An exposed strand that carries hydrophobic side chains among arginines poses a mixed chemical problem, since a binder has to accommodate nonpolar surface, backbone polar groups and positive charge within a small area. Here a 118-residue nanobody was varied against such a site on a bacterial deazaflavin-dependent oxidoreductase of the nitroreductase family. All structures and effects on binding came from computational prediction, and none from experiment.

Target: MPRRSVPRRLLALGLRAPVVLFDLGAGRLLGHRFLLLTHRGRRTGFVRRTVLEVLRWDPDRREAVVLAGFGPDSDWLRNIERAPALEVQVGRDRFVPAHRVLGPAEAAASLAGYEQRNRAIAPIVRAILSRLAGFRYDGSSAGRARLLTELPVVAFWPARQEPA

Starting nanobody: QVQLQESGGGLVQPGGSLRLSCIASGRISSIDNMGWFRQVPGKERTFVSGILLSISLTYYVNSVKGRFTISRDRAKNTVYLQMNSLKPEDTAVYYCAAGDEDTGALYWGQGTQVTVSS

The two are predicted to dock like this:
């Protein structure tokens, strides 16, 4: 796959709120639109933290779904494939996560739901998804299916159930 | 640009304790992690313990959990490794390491020998 050069600060789905906002407790003001993933560098073993945009939040299961905007070679995805992530912080929720890569149908539903909730800025969302995908994404079911062959969708949820 | 100086190694009996220290100096404002690695002759350097400085989050390789404790003294720019219940397999040269958030560079100390033997 050709390497895509995309400014990180301009990506809506890959937009990274400064980690400082989460450290100051302001992450809760972002609601469930962004999460902070704490993970181990696969080469060094040192802890890294990455802000990810949430495609879908399920409050009953405490499950957050994100898009790997740089594809399967995204550093954070490769890191958690080597060793489980240490923590997810989303809204007021903090937990040690389990993760799974979504299958095609669930991934498509998650992205479609995200696009519907953000329909007011649909041209911007499609432009960003087109850059991530490397082709013109039109928001159609076929286009979404094609995009998701390139960009994994990952769910995080608490590895342990906590008492209510 | 970043200098790391270890101390505190030595010879100890199995079950004994040692405390390693690492003083960081130089351009340390972009250092986001400090930690310890160890190396047995003929093998590659392996991770032991680290601390994410911004929130003092500590983390360990499984083989040392419960026995080793990493901590820091912010005023002295010093990171410590308290090593309790030492075993012969803990014998190695221990290196302090620092990760630079801005460049991704790793900085290393000179190493200090830890020997656990009867």
């Amino acid at each position: 796959m050709p390497r895509r050069s995309v400014p990180r600060r301009l990506l809506a789905l890959g937009l990274r709120a400064p980690v400082v906002l989460f450290d100051l407790g302001a992450g809760r003001l972002l609601g469930h639109r962004f999460l902070l993933l704490t993970h181990r560098g696969r080469r060094t073993g040192f802890v890294r933290r990455t802000v990810l945009e949430v495609l879908r939040w399920d409050p009953d299961r405490r499950e957050a779904v994100v898009l790997a905007g740089f594809g399967p070679d995204s550093d954070w995805l490769r890191n958690i494939e080597r060793a489980p992530a240490l923590e997810v912080q989303v809204g007021r929720d903090r937990f040690v996560p389990a993760h799974r890569v979504l299958g095609p149908a669930e991934a498509a539903a998650s992205l479609a739901g995200y696009e519907q909730r953000n329909r007011a800025i649909a041209p911007i969302v499609r432009a960003i998804l087109s850059r991530l995908a490397g082709f013109r994404y039109d928001g159609s079911s076929a286009g979404r299916a094609r995009l998701l062959t390139e960009l994994p969708v990952v769910a995080f949820w608490p590895a342990r159930q906590e008492p209510a | 640009q970043v200098q790391l100086q270890e101390s505190g190694g030595g010879l100890v009996q199995p079950g004994g304790s040692l405390r390693l220290s690492c003083i960081a100096s130089g351009r340390i404002s972009s250092i986001d992690n400090m930690g310890w690695f160890r190396q047995v002759p003929g093998k590659e350097r392996t991770f032991v313990s680290g601390i994410l400085l911004s929130i003092s989050l500590t983390y360990y390789v499984n083989s040392v959990k419960g026995r080793f404790t990493i901590s820091r003294d912010r005023a002295k720019n010093t990171v410590y490794l308290q090593m309790n219940s030492l075993k012969p397999e803990d014998t190695a040269v221990y290196y302090c390491a620092a990760g630079d958030e801005d460049t991704g560079a790793l900085y290393w100390g000179q190493g200090t020998q830890v020997t656990v033997s009867s």

Numbering is sequential along each chain, without an antibody scheme, and residues are the nanobody's unless marked as the target's. Initially, N33, F37, F47, Y59 and L106 surrounded target F46, and N33 and Y59 hydrogen-bonded to the backbone of target V47. At each step a script mutated the working design, the best one found so far.

Step 1 introduced G35R in CDR1, where the glycine had grazed target F46. With this mutation, predicted binding weakened, and the starting design was retained. The variant could not be placed reliably, possibly because arginine needed more room than the position offered.

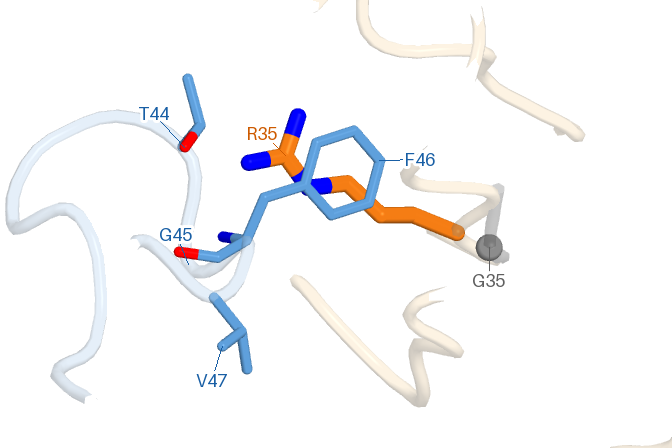
G35R overlaid on the earlier pose near target T44 to V47, with the old residue gray, the new one orange and the target's residues blue. In every panel, a dashed line is a polar contact in that particular model; the text counts only contacts that most of the models share.

Step 2 combined L52K, Y59R and A98D. L52 had rested on target R49, Y59 had covered target F46 and V47, and A98 had brushed target F46. With these applied, modelled binding was greatly reduced, and the set was dropped. No dependable pose emerged. Placing positive charges near the target's arginines and removing the tyrosine ring were both plausible causes.

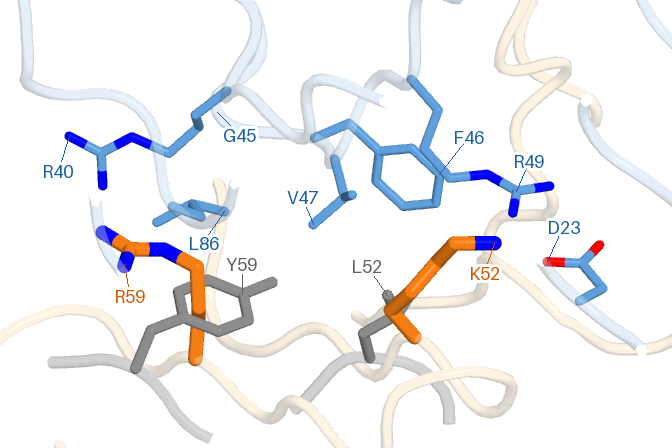
Y59R and L52K with target residues including R40, F46, V47 and R49.

Step 3 paired N33I with A98L, replacing a hydrogen-bond partner of target V47 and a light contact with target F46. The pair severely impaired predicted binding and was discarded. Its placement was uncertain, but isoleucine cannot supply the side-chain hydrogen bond, and leucine may have crowded the target's ring.

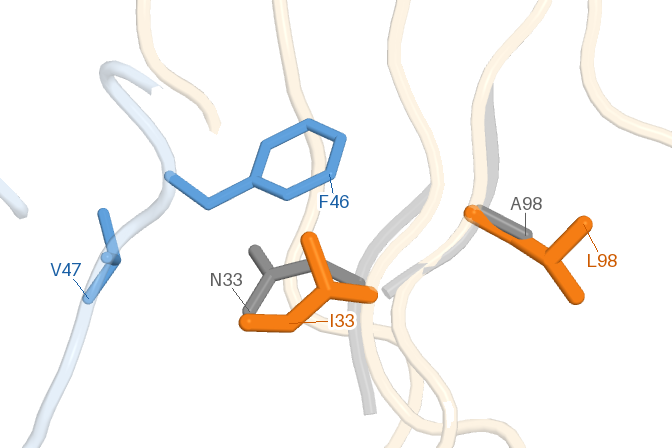
N33I and A98L overlaid on the earlier pose beside target F46 and V47.

Step 4 changed the same asparagine through N33E and added I55K, at a residue that had skimmed target D23 and R49. The mutations seemed to hurt computed binding badly and were not kept. No clear arrangement was found. Glutamate, unlike asparagine, cannot normally donate a side-chain hydrogen bond, although the lysine may also have contributed.

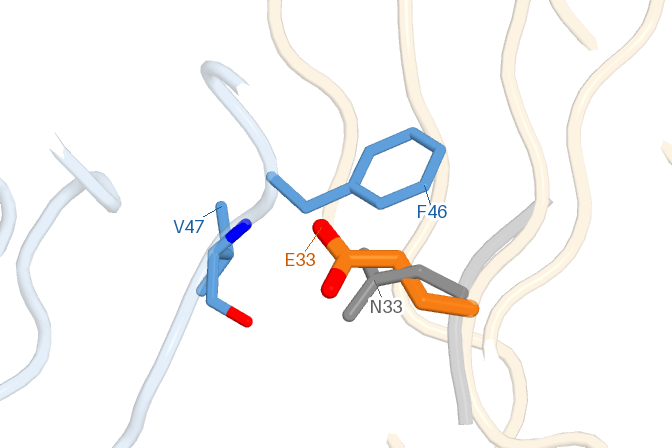
N33E superimposed on the earlier pose with target F46 and V47.

Step 5 tested G35I alone, again at the glycine bordering target F46. The prediction put binding sharply down, so glycine stayed. The pose was again unresolved. Since both a charged and a nonpolar replacement fared poorly, bulk was the likelier problem.

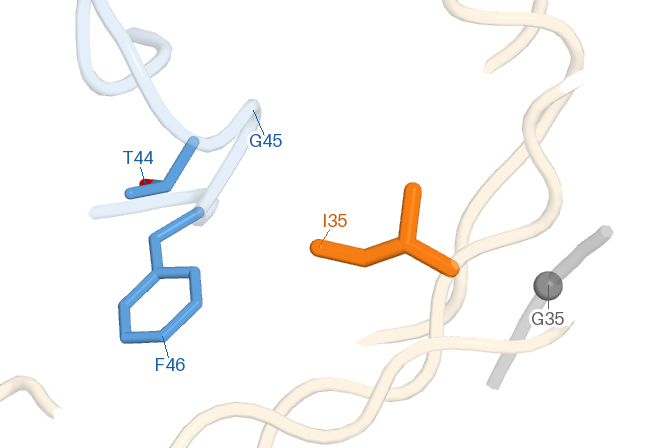
G35I near target T44, G45 and F46.

Step 6 made G104R in CDR3, at a glycine with no persistent target contact. Relative to the working design, the variant was predicted to bind better, and it took over that role. R104 lay against target R48 and formed a salt bridge with target D75. These gains apparently outweighed the repulsion between the arginines.

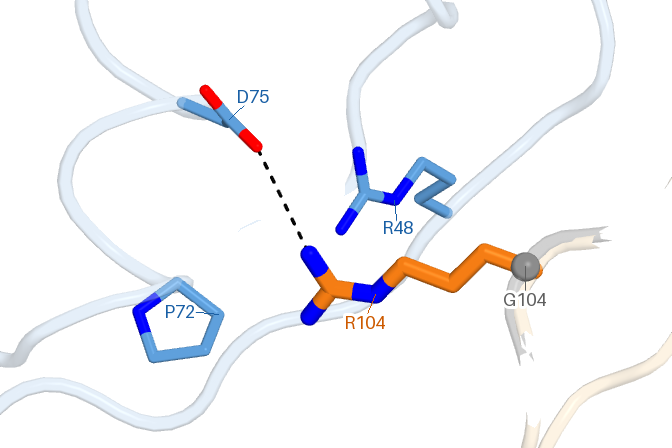
G104R with target R48, P72 and D75, the previous nanobody overlaid on the new pose.

Step 7 brought together N33Q and D102E. N33 had engaged target F46 and the target V47 backbone, and D102 had formed a salt bridge with target R16. With both side chains lengthened, predicted binding weakened, and neither change was kept. Q33 preserved the hydrogen bond and added packing on target V47, but E102 had no stable partner and R104 lost target D75. The missing salt bridges offered the simplest explanation.

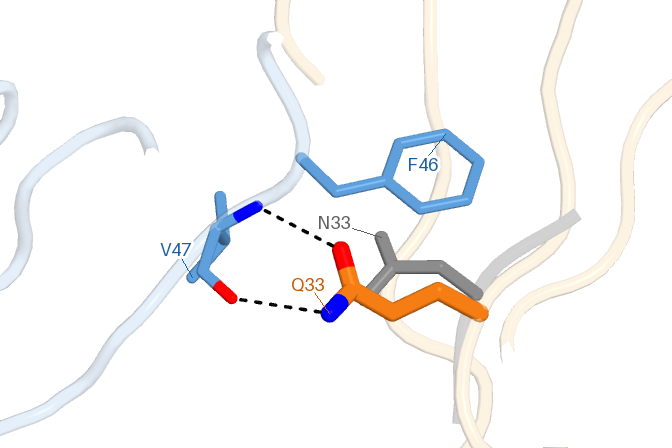
N33Q beside target F46 and V47.

Step 8 comprised N33P, I55V and Y59A, altering both partners of the target V47 backbone and the slight contact with target D23 and R49. With these applied, expected binding was much reduced, and the variant was rejected. It had no trustworthy pose. Neither proline nor alanine has a hydrogen-bonding side chain, so the hold on the strand was presumably lost.

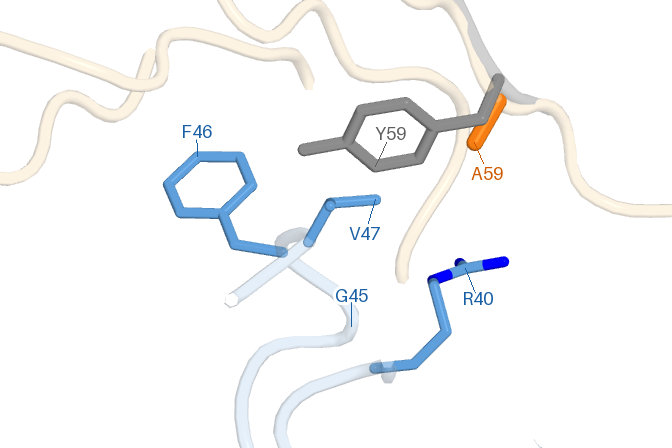
Y59A overlaid on the earlier pose near target R40, G45, F46 and V47.

Step 9 combined N33Q with G99E and D100L. N33 had met target F46 and V47, G99 had only grazed target F46, and D100 had lacked a lasting contact. The set improved predicted binding and was carried forward. Q33 behaved as in step 7, E99 packed against target F46 and formed a salt bridge with target R48, and L100 remained uninvolved. Y59 also reached target L86, whereas F47 left target F46, and salt bridges from E101 to target R16 and from R104 to target D75 disappeared. Glutamate plausibly suited its position by offering methylene groups to the ring and a carboxylate to the arginine, but its contribution was not isolated.

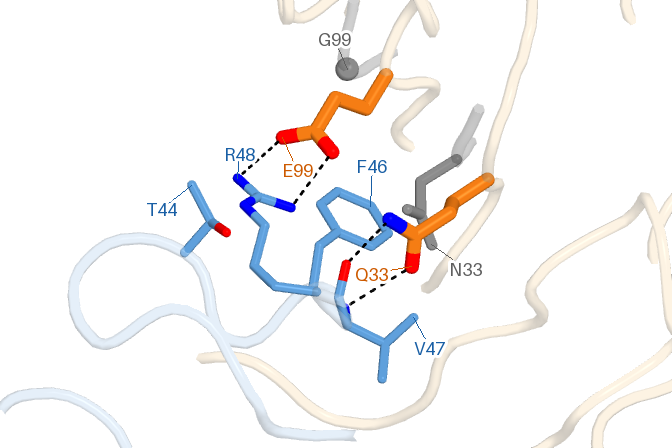
N33Q and G99E with target T44, F46, V47 and R48.

Step 10 introduced L52Q, I55V and E99R. L52 had leaned on target R49, I55 had lightly touched target D23 and R49, and E99 had spanned target F46 and R48. The combination appeared to hurt modelled binding greatly and was set aside. No reliable complex resulted. Reversing the charge facing target R48 was a likely cause, though the CDR2 changes could have shared in it.

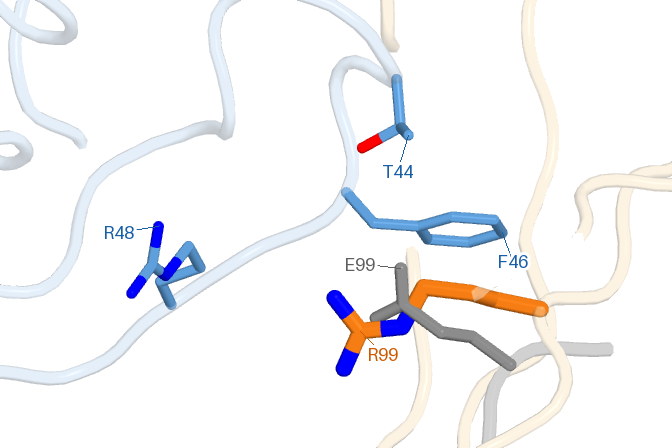
E99R near target T44, F46 and R48.

Step 11 made Q33L, A97Y and R104D. Q33 had bonded to the target V47 backbone, A97 had sat against target F46, and R104 had lain near target R48. The computed call was a steep fall in binding, leaving the working design unchanged. New contacts could not be assigned. Losing the amide and crowding target F46 may have overwhelmed any benefit from an acid near target R48.

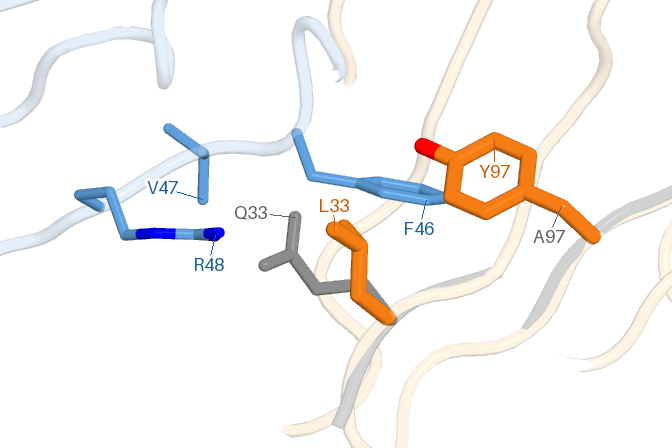
Q33L and A97Y overlaid on the earlier pose with target F46, V47 and R48.

Step 12 joined Q33L to I55E and R104W, affecting the same backbone bond, the marginal contact with target D23 and R49, and the neighbor of target R48. Relative to the working design, this variant was expected to bind far worse and was dropped. Its pose was indeterminate. The missing amide was again a suspect, although the added acid or bulky tryptophan could not be excluded.

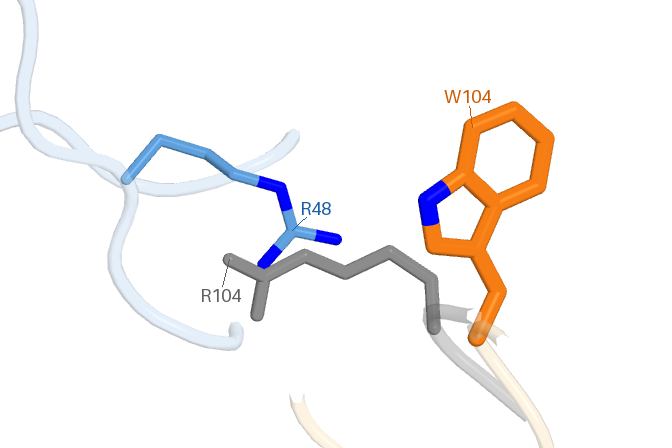
R104W superimposed on the earlier pose beside target R48.

Step 13 paired Y59V with A97Y. Y59 had contacted target R40, F46, V47 and L86, and A97 had abutted target F46. With the pair, predicted binding weakened drastically, and both old residues stayed. The nanobody could not be positioned with confidence. Valine lacks tyrosine's reach and hydroxyl, while a ring at position 97 probably exceeded the available space.

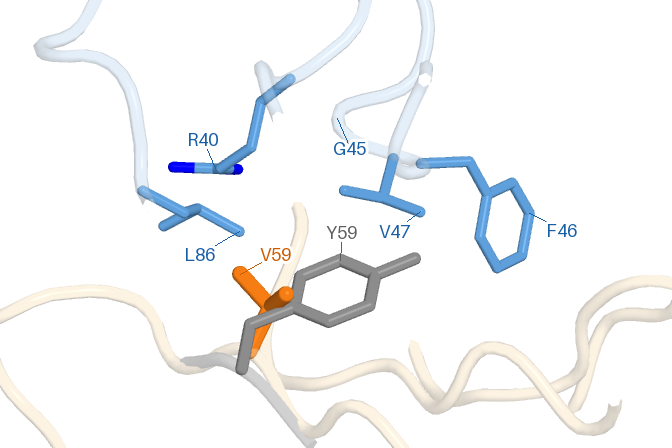
Y59V overlaid on the earlier pose among target R40, G45, F46, V47 and L86.

Step 14 made D32G and E101K, at residues that had no consistent target contact in the working design. With these applied, modelled binding was enhanced, and both were adopted. Neither new residue engaged the target, though R104 regained its packing on target R48. The contacts did little to explain the gain.

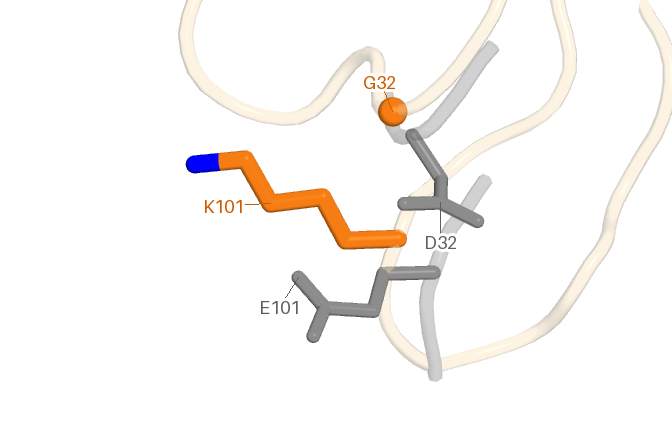
E101K and D32G, with no target residue close enough to be drawn.

Step 15 combined Q33M, L57I and A97S. Q33 had held the target V47 backbone, L57 had brushed target T38 and V47, and A97 had packed against target F46. The set strongly impaired predicted binding and was discarded. No pose could be trusted. Every variant without an amide at position 33 had fared similarly, suggesting a need for that group, although each carried other mutations.

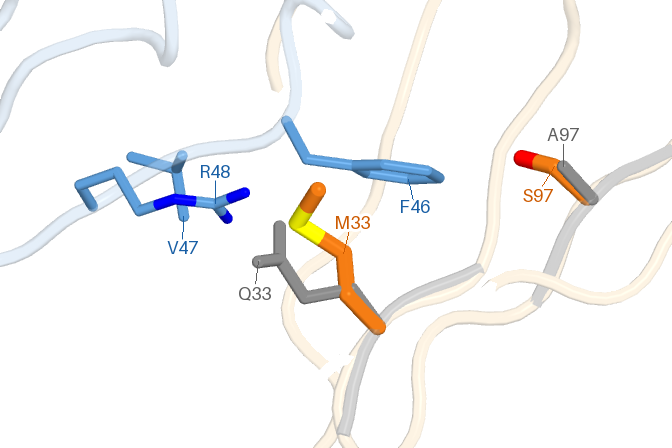
Q33M and A97S overlaid on the earlier pose with target F46, V47 and R48.

Step 16 introduced S56G, at a serine without a regular target contact, and L106I, at a leucine lying against target F46. The pair seemed to matter little for computed binding, and the working design was retained. G56 remained uninvolved, while I106 touched target T44 and F46, suggesting that a similar aliphatic side chain could serve there.

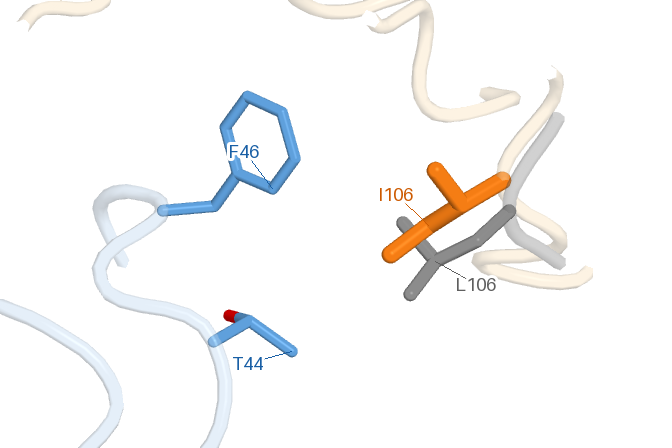
L106I beside target T44 and F46.

The best design overall came from step 14 and carried D32G, N33Q, G99E, D100L, E101K and G104R. It was predicted to bind far better than the starting nanobody, with moderate confidence in its interface.

Final nanobody: QVQLQESGGGLVQPGGSLRLSCIASGRISSIGQMGWFRQVPGKERTFVSGILLSISLTYYVNSVKGRFTISRDRAKNTVYLQMNSLKPEDTAVYYCAAELKDTRALYWGQGTQVTVSS

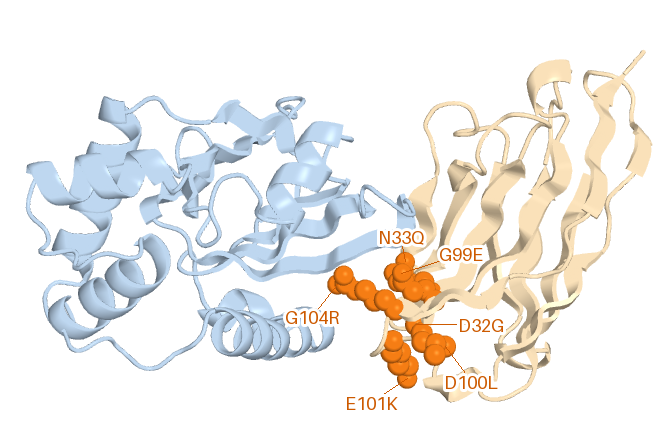
The final complex, with the target pale blue, the nanobody pale orange and side chains that differ from the start as orange spheres.

The predictions favored a nanobody that enclosed target F46 and hydrogen-bonded to the adjacent target V47 backbone. This meant an amide at position 33 and tyrosine at 59, supported by aromatic F37 and F47, a small A97, and leucine or isoleucine at 106. At the edges, the favored design placed L52 against target V47 and R49, and both E99 and R104 against target R48. The predictions disfavored bulk at position 35. On the weaker evidence of combined mutations, they also disfavored removing the amide at 33 or the tyrosine at 59, enlarging 97 or 98, making 52 polar, and reversing the charge at 99.